Designing an antibody Fv against a Bradyrhizobium HicA family toxin

The target, a HicA family toxin from a type II toxin-antitoxin system of Bradyrhizobium: MSQIDKLKDSFGDCRGTYRYRDFERLITAMGFAQLRAGKTGGSRRKFMHGMTKSMIFLDEPHDGEMRPAMVRRLQEQLENLGLL

The starting antibody Fv: VH: QVQLVQSGAEVKKPGASVKVSCKASGYISKSYNTHWVRQAPGQGLEWMGTINPRRGKANYAQKFQGRVSMTRDTSTSTVYMELSSLRYEDTAVYYCARQGSASSQKKGNFFAIALAYWGQGTLVTVSS VL: QSVLTQPASVSGSPGQSITISCTGTSSDVGRISYISWYQQHPGKAPKLMIYEVSKRPSGVSSRFSGSKSGNTASLTISGLQAEDEADYYCFSMPNPKNAVFGGGTKLTVL

The two are predicted to dock like this:
Amino acid sequence: MSQIDKLKDSFGDCRGTYRYRDFERLITAMGFAQLRAGKTGGSRRKFMHGMTKSMIFLDEPHDGEMRPAMVRRLQEQLENLGLL
Amino acid sequence: QVQLVQSGAEVKKPGASVKVSCKASGYISKSYNTHWVRQAPGQGLEWMGTINPRRGKANYAQKFQGRVSMTRDTSTSTVYMELSSLRYEDTAVYYCARQGSASSQKKGNFFAIALAYWGQGTLVTVSS
Amino acid sequence: QSVLTQPASVSGSPGQSITISCTGTSSDVGRISYISWYQQHPGKAPKLMIYEVSKRPSGVSSRFSGSKSGNTASLTISGLQAEDEADYYCFSMPNPKNAVFGGGTKLTVL
Repeated sequence: MSQIDKLKDSFGDCRGTYRYRDFERLITAMGFAQLRAGKTGGSRRKFMHGMTKSMIFLDEPHDGEMRPAMVRRLQEQLENLGLL
Repeated sequence: QVQLVQSGAEVKKPGASVKVSCKASGYISKSYNTHWVRQAPGQGLEWMGTINPRRGKANYAQKFQGRVSMTRDTSTSTVYMELSSLRYEDTAVYYCARQGSASSQKKGNFFAIALAYWGQGTLVTVSS
Repeated sequence: QSVLTQPASVSGSPGQSITISCTGTSSDVGRISYISWYQQHPGKAPKLMIYEVSKRPSGVSSRFSGSKSGNTASLTISGLQAEDEADYYCFSMPNPKNAVFGGGTKLTVL
């Protein structure tokens, strides 16, 4: 079982909070790269898939933990893209 | 190594239904959809639909909307495809195929939106 | 409706290189980025040869390569061998609702 498969299962099965760094590792392994928006220093993060140009947007959590509503939203987004 | 083993050949009459199973052996991940693909004699591959094993959500090709149902049983690592109101032109080999990582343990930007694992096929013959 | 067009057949002699094309409509450039290629010998299930346009799974010979240009993906087989004689299909799934196989190409090795 590859590392990406383990990350996909971990995030896909998550029902609660999830570590932002693990989510970032997952979508990077899926082919997303963070855009260097180089802007205000706010918590907003943008990721673009290098092949398909699909975009993911989210606010980086202050304590490093993504809340359940955000987790569910991103799970659905990735499922709709066929990535989860 | 993942293997997909399908149920055996079936002979059905027009108007009947058929339910084909596809059981995964080896390691199992809920991270990859299972697809159903059929091939009529002498013809090409035809995509029928896919099912997400984690959520049980299916998506069907428009041609089969209303006649196909895809389900899964996570406890047995089995997915099912049921095709109803069978016609003579539904005679085909029915394959299950699973998405998966096409490379071993590598990280990076590769991603398998590809049908990496295939079942052996199930011949369904529709005959009166 | 999405369509992936392949030539019905191609042929080549042992040792030659051949290319099989898979063409979408002019609006399908993004769909071409999801192309995978499958080899099917008679009576056998298809086998994945190329994914994500140009990537080769482990265990697949480096004689098989993939590329794209515009709305056309290509599978190239170099150093053609008798066992390469098979049907070849391109497949695209940009999302779970929009998957399609090309019509298939019969490769004959002379």

Antibody residues are marked HC (heavy chain) or LC (light chain) and numbered sequentially along each chain; unmarked residues belong to the target. All structures and binding changes described here were predicted by a computational model, and none was observed experimentally.

The site joined an N-terminal helix bearing Asp5, Lys8, Asp9 and Asp13, a loop at Met51 and Thr52, and the C-terminal stretch from Gln75 to Leu84. At the start, CDR-H1 lay along that helix, and CDR-H2 reached from it to Glu79 and Leu84. CDR-H3 met Leu83, CDR-L1 met Thr52, and CDR-L3 met Gly82. Each round made substitutions in the parent, the best design up to that point.

Round 1. HC Tyr32His with HC Arg54Asn was predicted to bind far worse. In the parent, HC Tyr32 hydrogen-bonded to Asp5 and lay against Lys8, while HC Arg54 formed salt bridges with Asp9 and Asp13. The variant could not be placed reliably on the target, so a lost hold on this helix was only an inference.

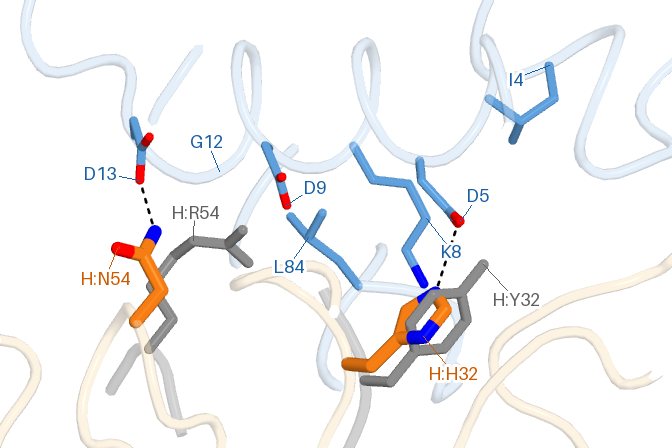
HC Tyr32His and HC Arg54Asn near Asp5, Lys8, Asp9 and Asp13, with old side chains gray, new ones orange and target residues blue. These views use one predicted model apiece and draw its polar contacts as dashes; a bond that most other predictions lack is treated as absent in the text.

Round 2. HC Arg54His with LC Glu52Gly gave a poorer predicted binder. Histidine still lay against the helix and hydrogen-bonded to Asp13, but arginine's salt bridges and its bond to the Gly12 backbone were gone. LC position 52 only grazed Met51 either way, so losing a positive charge beside the aspartates seemed the likelier cause.

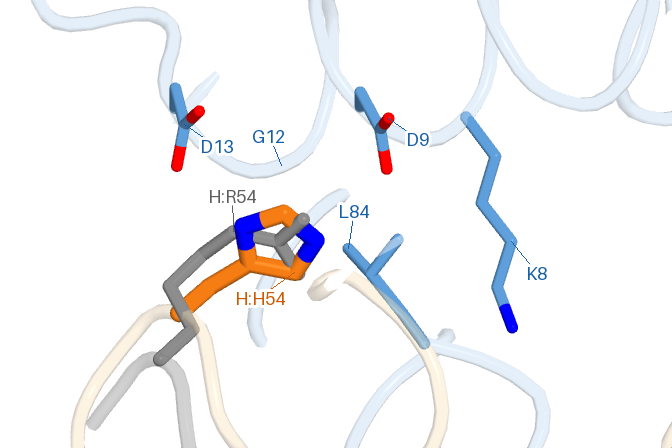
HC Arg54His beside Asp9, Gly12 and Asp13.

Round 3. HC Tyr32His with HC Gly108Phe was predicted to be harmful. Histidine preserved the hydrogen bond to Asp5 but not tyrosine's packing against Asp5 and Lys8. The new phenylalanine settled on Ala29, and contacts with Asn80 and Leu81 appeared elsewhere, apparently without making up for the smaller ring at HC position 32.

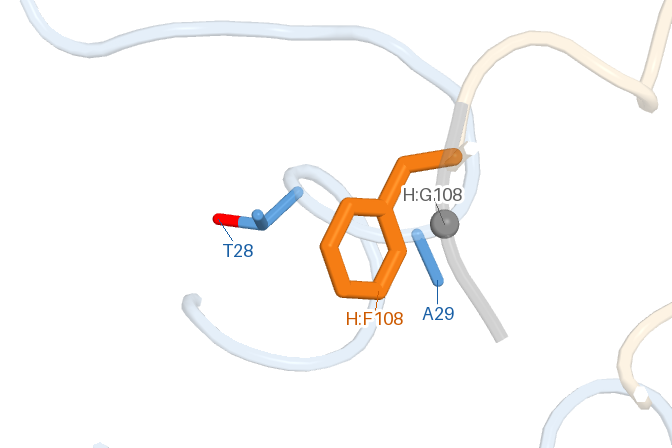
HC Gly108Phe beside Thr28 and Ala29 of the target.

Round 4. HC Ile28Thr with LC Gly30Arg was predicted to bind better, and this design became the parent. HC Ile28 had only brushed Met1, and neither new side chain made a lasting contact. LC Val53 now rested against Met51, suggesting an indirect benefit that could not be assigned to either substitution.

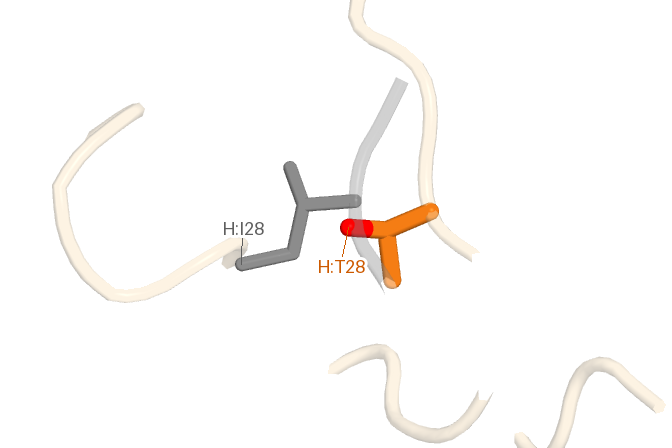
HC Ile28Thr, with no target residue near enough to draw.

Round 5. HC Tyr27Ile with HC Asn33Asp was less likely to bind, by the model. Isoleucine covered Met1 as tyrosine had. HC position 33 lost its faint contact with Leu84, and HC Gln99 lost a hydrogen bond to the Gly82 backbone. A new negative charge may have been unwelcome near the target's C-terminus.

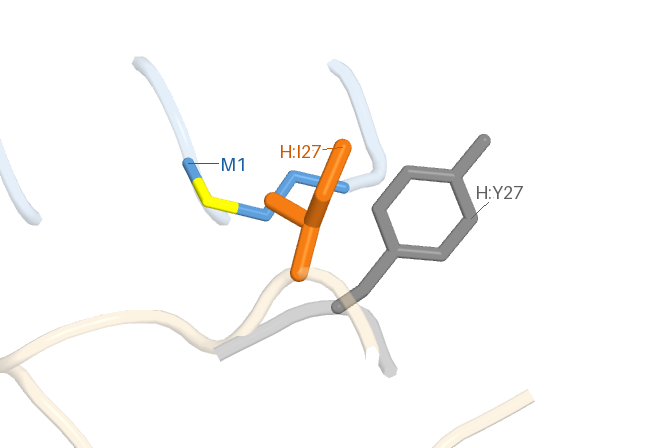
HC Tyr27Ile next to Met1.

Round 6. HC Gln99Tyr alone was predicted to bind worse. Glutamine had hydrogen-bonded to the backbone of Gly82, whereas tyrosine hardly met that residue. A flexible amide probably reached the backbone in a way that a bulky ring could not.

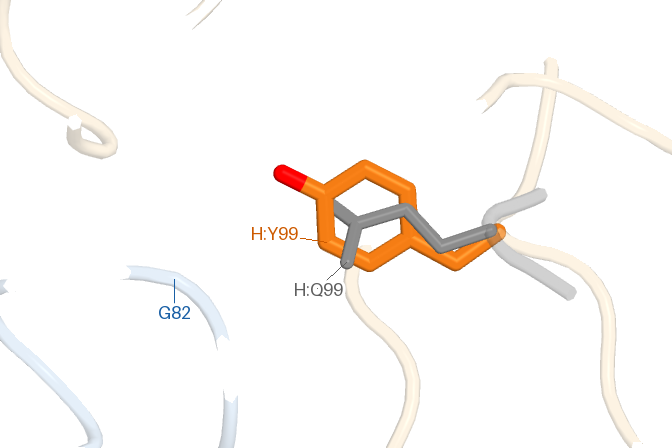
HC Gln99Tyr next to Gly82.

Round 7. HC Ile113Leu was predicted to be harmless but no improvement, and was not kept. Isoleucine had skimmed Leu81, while leucine fitted against Gly82 and Leu83. CDR-H1 meanwhile lost contacts with Met1, Lys8 and Asp9, so the local gain may have been offset across the interface.

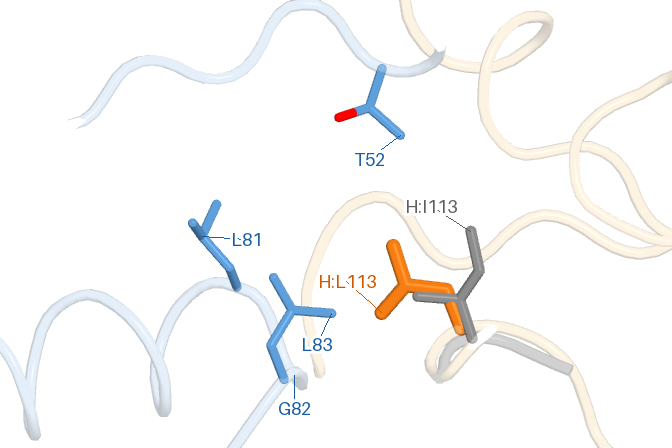
HC Ile113Leu near Leu81, Gly82 and Leu83.

Round 8. HC Pro53Ile produced a far better predicted binder and was carried forward. Neither residue held a steady contact with the target, but the surroundings changed. Hydrogen bonds were gained from HC Tyr27 to Asp9, HC Arg54 to the Gly12 backbone, and LC Ser33 to the Met51 backbone. Salt bridges from HC Lys30 to Asp13 and HC Arg54 to Asp9 were lost, as was a bond from HC Ser31 to the Asp9 backbone. Removing proline's backbone constraint may have let CDR-H2 settle differently, though the contacts alone did not explain so large a gain.

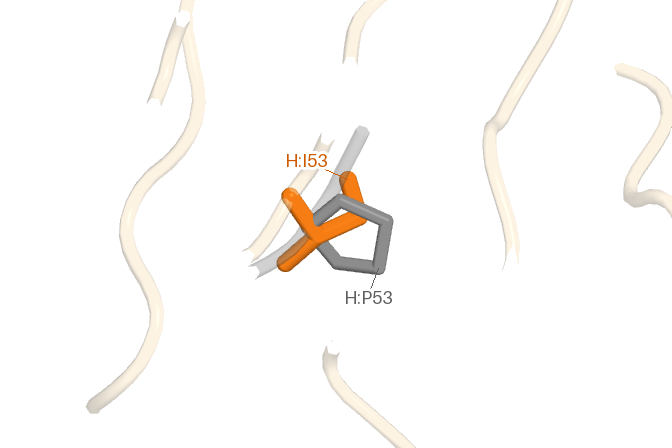
HC Pro53Ile, with no target residue within drawing range.

Round 9. HC Phe111Val with LC Pro96Trp was far less likely to bind, by the model. HC position 111 shifted from Met30 to Ile4, and LC position 96 from Gly82 to Asn80, where it made a backbone hydrogen bond. LC Glu52 also lost its packing with Met51. Either the missing phenyl ring or the bulky indole could have disturbed the fit.

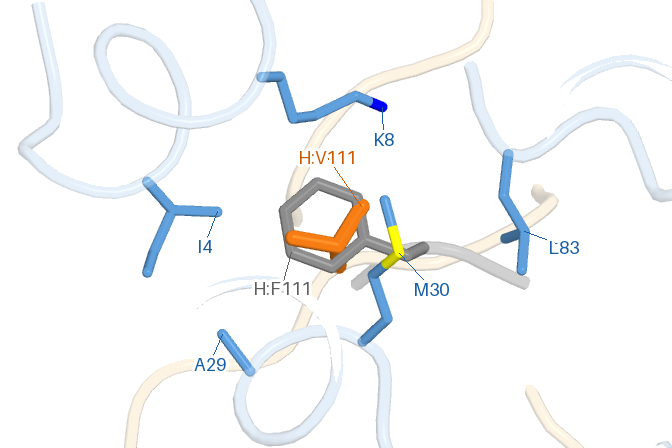
HC Phe111Val among Ile4, Met30 and Leu83.

Round 10. HC Tyr32Phe was predicted to be harmful. Removing only the hydroxyl abolished the hydrogen bond to Asp5 and loosened the ring's contact with Lys8, and HC Tyr27 lost its bond to Asp9. Together with the histidine variants, this suggested that the position needed both a hydrogen-bond donor and a well-seated ring.

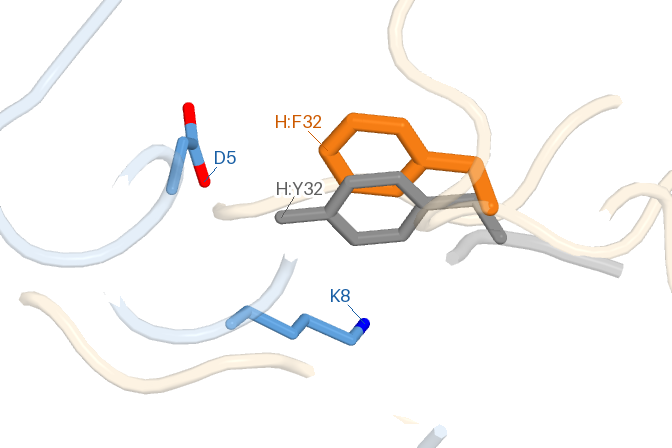
HC Tyr32Phe beside Asp5 and Lys8.

Round 11. HC Arg55Ser with LC Ser33Thr was predicted to bind much worse. Serine removed a like-charge approach to Arg72, but also the salt bridge and packing with Glu79. The branched threonine lost the hydrogen bond to the Met51 backbone and sat only loosely by Met51 and Thr52. Separate parts of the interface suffered together, so the blame could not be divided.

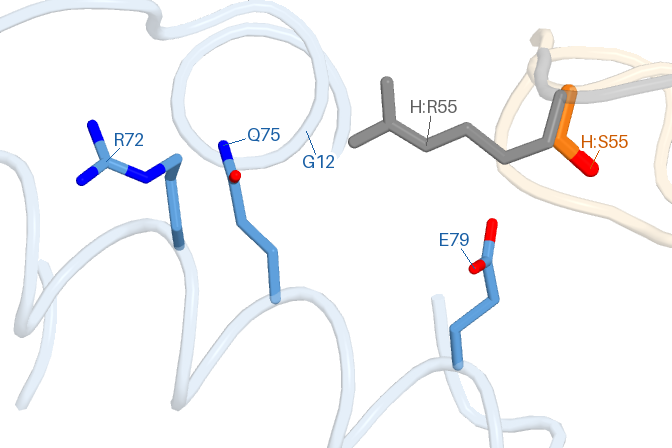
HC Arg55Ser near Arg72, Gln75 and Glu79.

Round 12. HC Ala112Leu with LC Pro96Val was predicted to be helpful, and both entered the parent. Leucine reached the hydrophobic side chains of Met30 and Leu83, which alanine had not. Valine exchanged proline's contact with Gly82 for packing and a backbone-to-backbone hydrogen bond with Asn80, and LC Asn95 joined it there. Unlike proline, valine has a backbone NH to donate. However, tryptophan had also bonded to Asn80 in round 9, so that bond did not guarantee a gain.

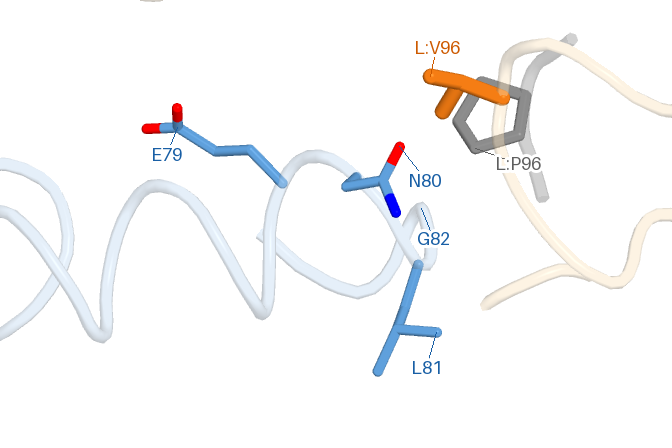
LC Pro96Val alongside Asn80, Leu81 and Gly82.

Round 13. HC Asn33Tyr with LC Tyr34Thr made a far poorer predicted binder. HC Tyr33 reached further than asparagine, hydrogen-bonding to the backbones of Glu79 and Leu84. LC Thr34, however, lost tyrosine's bond to Ser54 and most of its contact with Thr52. LC Ser33 also stopped packing against that loop, and HC Leu112 left Met30. These losses probably outweighed the new bonds.

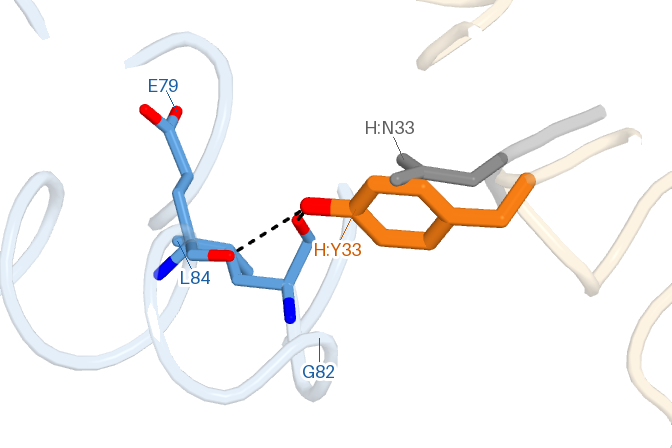
HC Asn33Tyr near Glu79, Gly82 and Leu84.

Round 14. HC Ser101Tyr was predicted to be neutral, and the parent stood. Serine had scarcely reached Asp5, while tyrosine leaned on Ile4. The added packing brought no evident benefit, for reasons the contacts did not reveal.

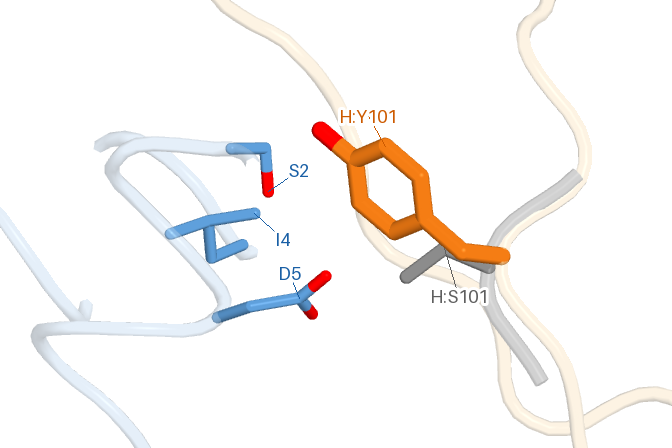
HC Ser101Tyr beside Ser2, Ile4 and Asp5.

Round 15. HC Tyr32Ile with HC Phe110Ile was predicted to bind worse. HC Ile32 lost the bond to Asp5 and only grazed Lys8. HC Ile110 gained a backbone hydrogen bond with Ala29, which phenylalanine had merely brushed, but HC Leu112 came off Met30. Given round 10, losing the tyrosine was the likeliest cause.

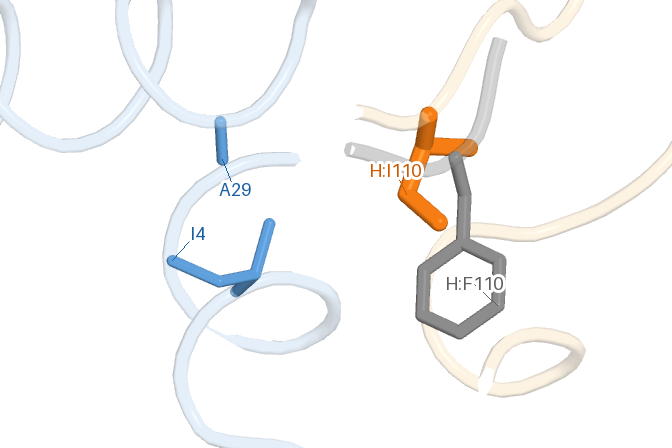
HC Phe110Ile near Ile4 and Ala29.

Round 16. HC Phe111Asn with HC Leu112Gln was about as likely to bind as the parent, by the model, and was not adopted. HC Phe111 by then had only a marginal contact with Leu83 to lose. Glutamine stayed against Leu83 and traded Met30 for packing and a hydrogen bond with Lys8, suggesting that reach mattered more than strict hydrophobicity there.

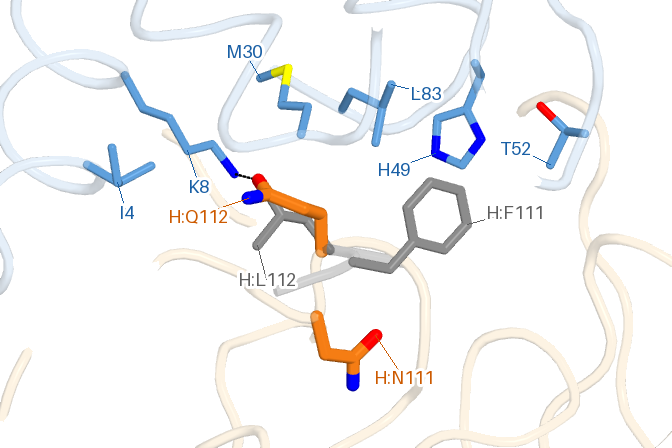
HC Phe111Asn and HC Leu112Gln near Lys8, Met30 and Leu83.

Round 17. HC Arg54Phe with HC Ile113Val was a poorer predicted binder. Phenylalanine spread over Asp9, Gly12, Asp13 and Leu84 but could supply neither the Asp13 salt bridge nor the Gly12 hydrogen bond. Valine met Gly82 instead of Leu83, and packing against Lys8 and Met30 was lost elsewhere. As with histidine, surface contact seemed a poor replacement for arginine's charge.

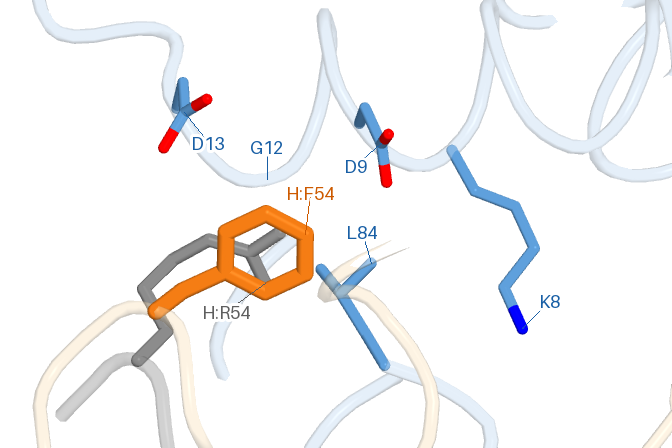
HC Arg54Phe beside Asp9, Gly12, Asp13 and Leu84.

The best design overall came from round 12: VH: QVQLVQSGAEVKKPGASVKVSCKASGYTSKSYNTHWVRQAPGQGLEWMGTINIRRGKANYAQKFQGRVSMTRDTSTSTVYMELSSLRYEDTAVYYCARQGSASSQKKGNFFLIALAYWGQGTLVTVSS VL: QSVLTQPASVSGSPGQSITISCTGTSSDVRRISYISWYQQHPGKAPKLMIYEVSKRPSGVSSRFSGSKSGNTASLTISGLQAEDEADYYCFSMPNVKNAVFGGGTKLTVL

It carried HC Ile28Thr, HC Pro53Ile, HC Ala112Leu, LC Gly30Arg and LC Pro96Val. It was predicted to bind far better than the start, with a confidently modelled interface.

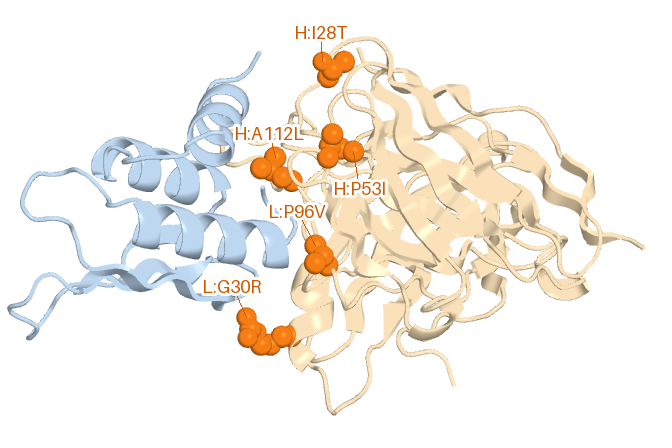
The final complex, with the target pale blue, the antibody pale orange and side chains that differ from the start as orange spheres.

Against this target, the predictions favored hydrogen-bond donors and positive charges facing the acidic residues: HC Tyr32 at Asp5, HC Arg54 at Asp13, HC Arg55 at Glu79, and CDR-H1 hydroxyls around Asp9. The C-terminal stretch suited the amide of HC Gln99 at Gly82 and side chains long enough to reach Leu83 at HC positions 112 and 113, with LC Val96 against Asn80. The segment from Met51 to Ser54 suited a small hydroxyl at LC Ser33 and an aromatic one at LC Tyr34. Away from direct contact, isoleucine was strongly preferred to proline at HC position 53.

The predictions disfavored removing the hydroxyl of HC Tyr32 or putting tyrosine at HC position 99, each tested alone. They also disfavored designs that replaced either CDR-H2 arginine or loosened CDR-L1 from its target loop, although that evidence came from paired substitutions. Extra packing generally did not rescue predicted binding once these polar contacts had been given up.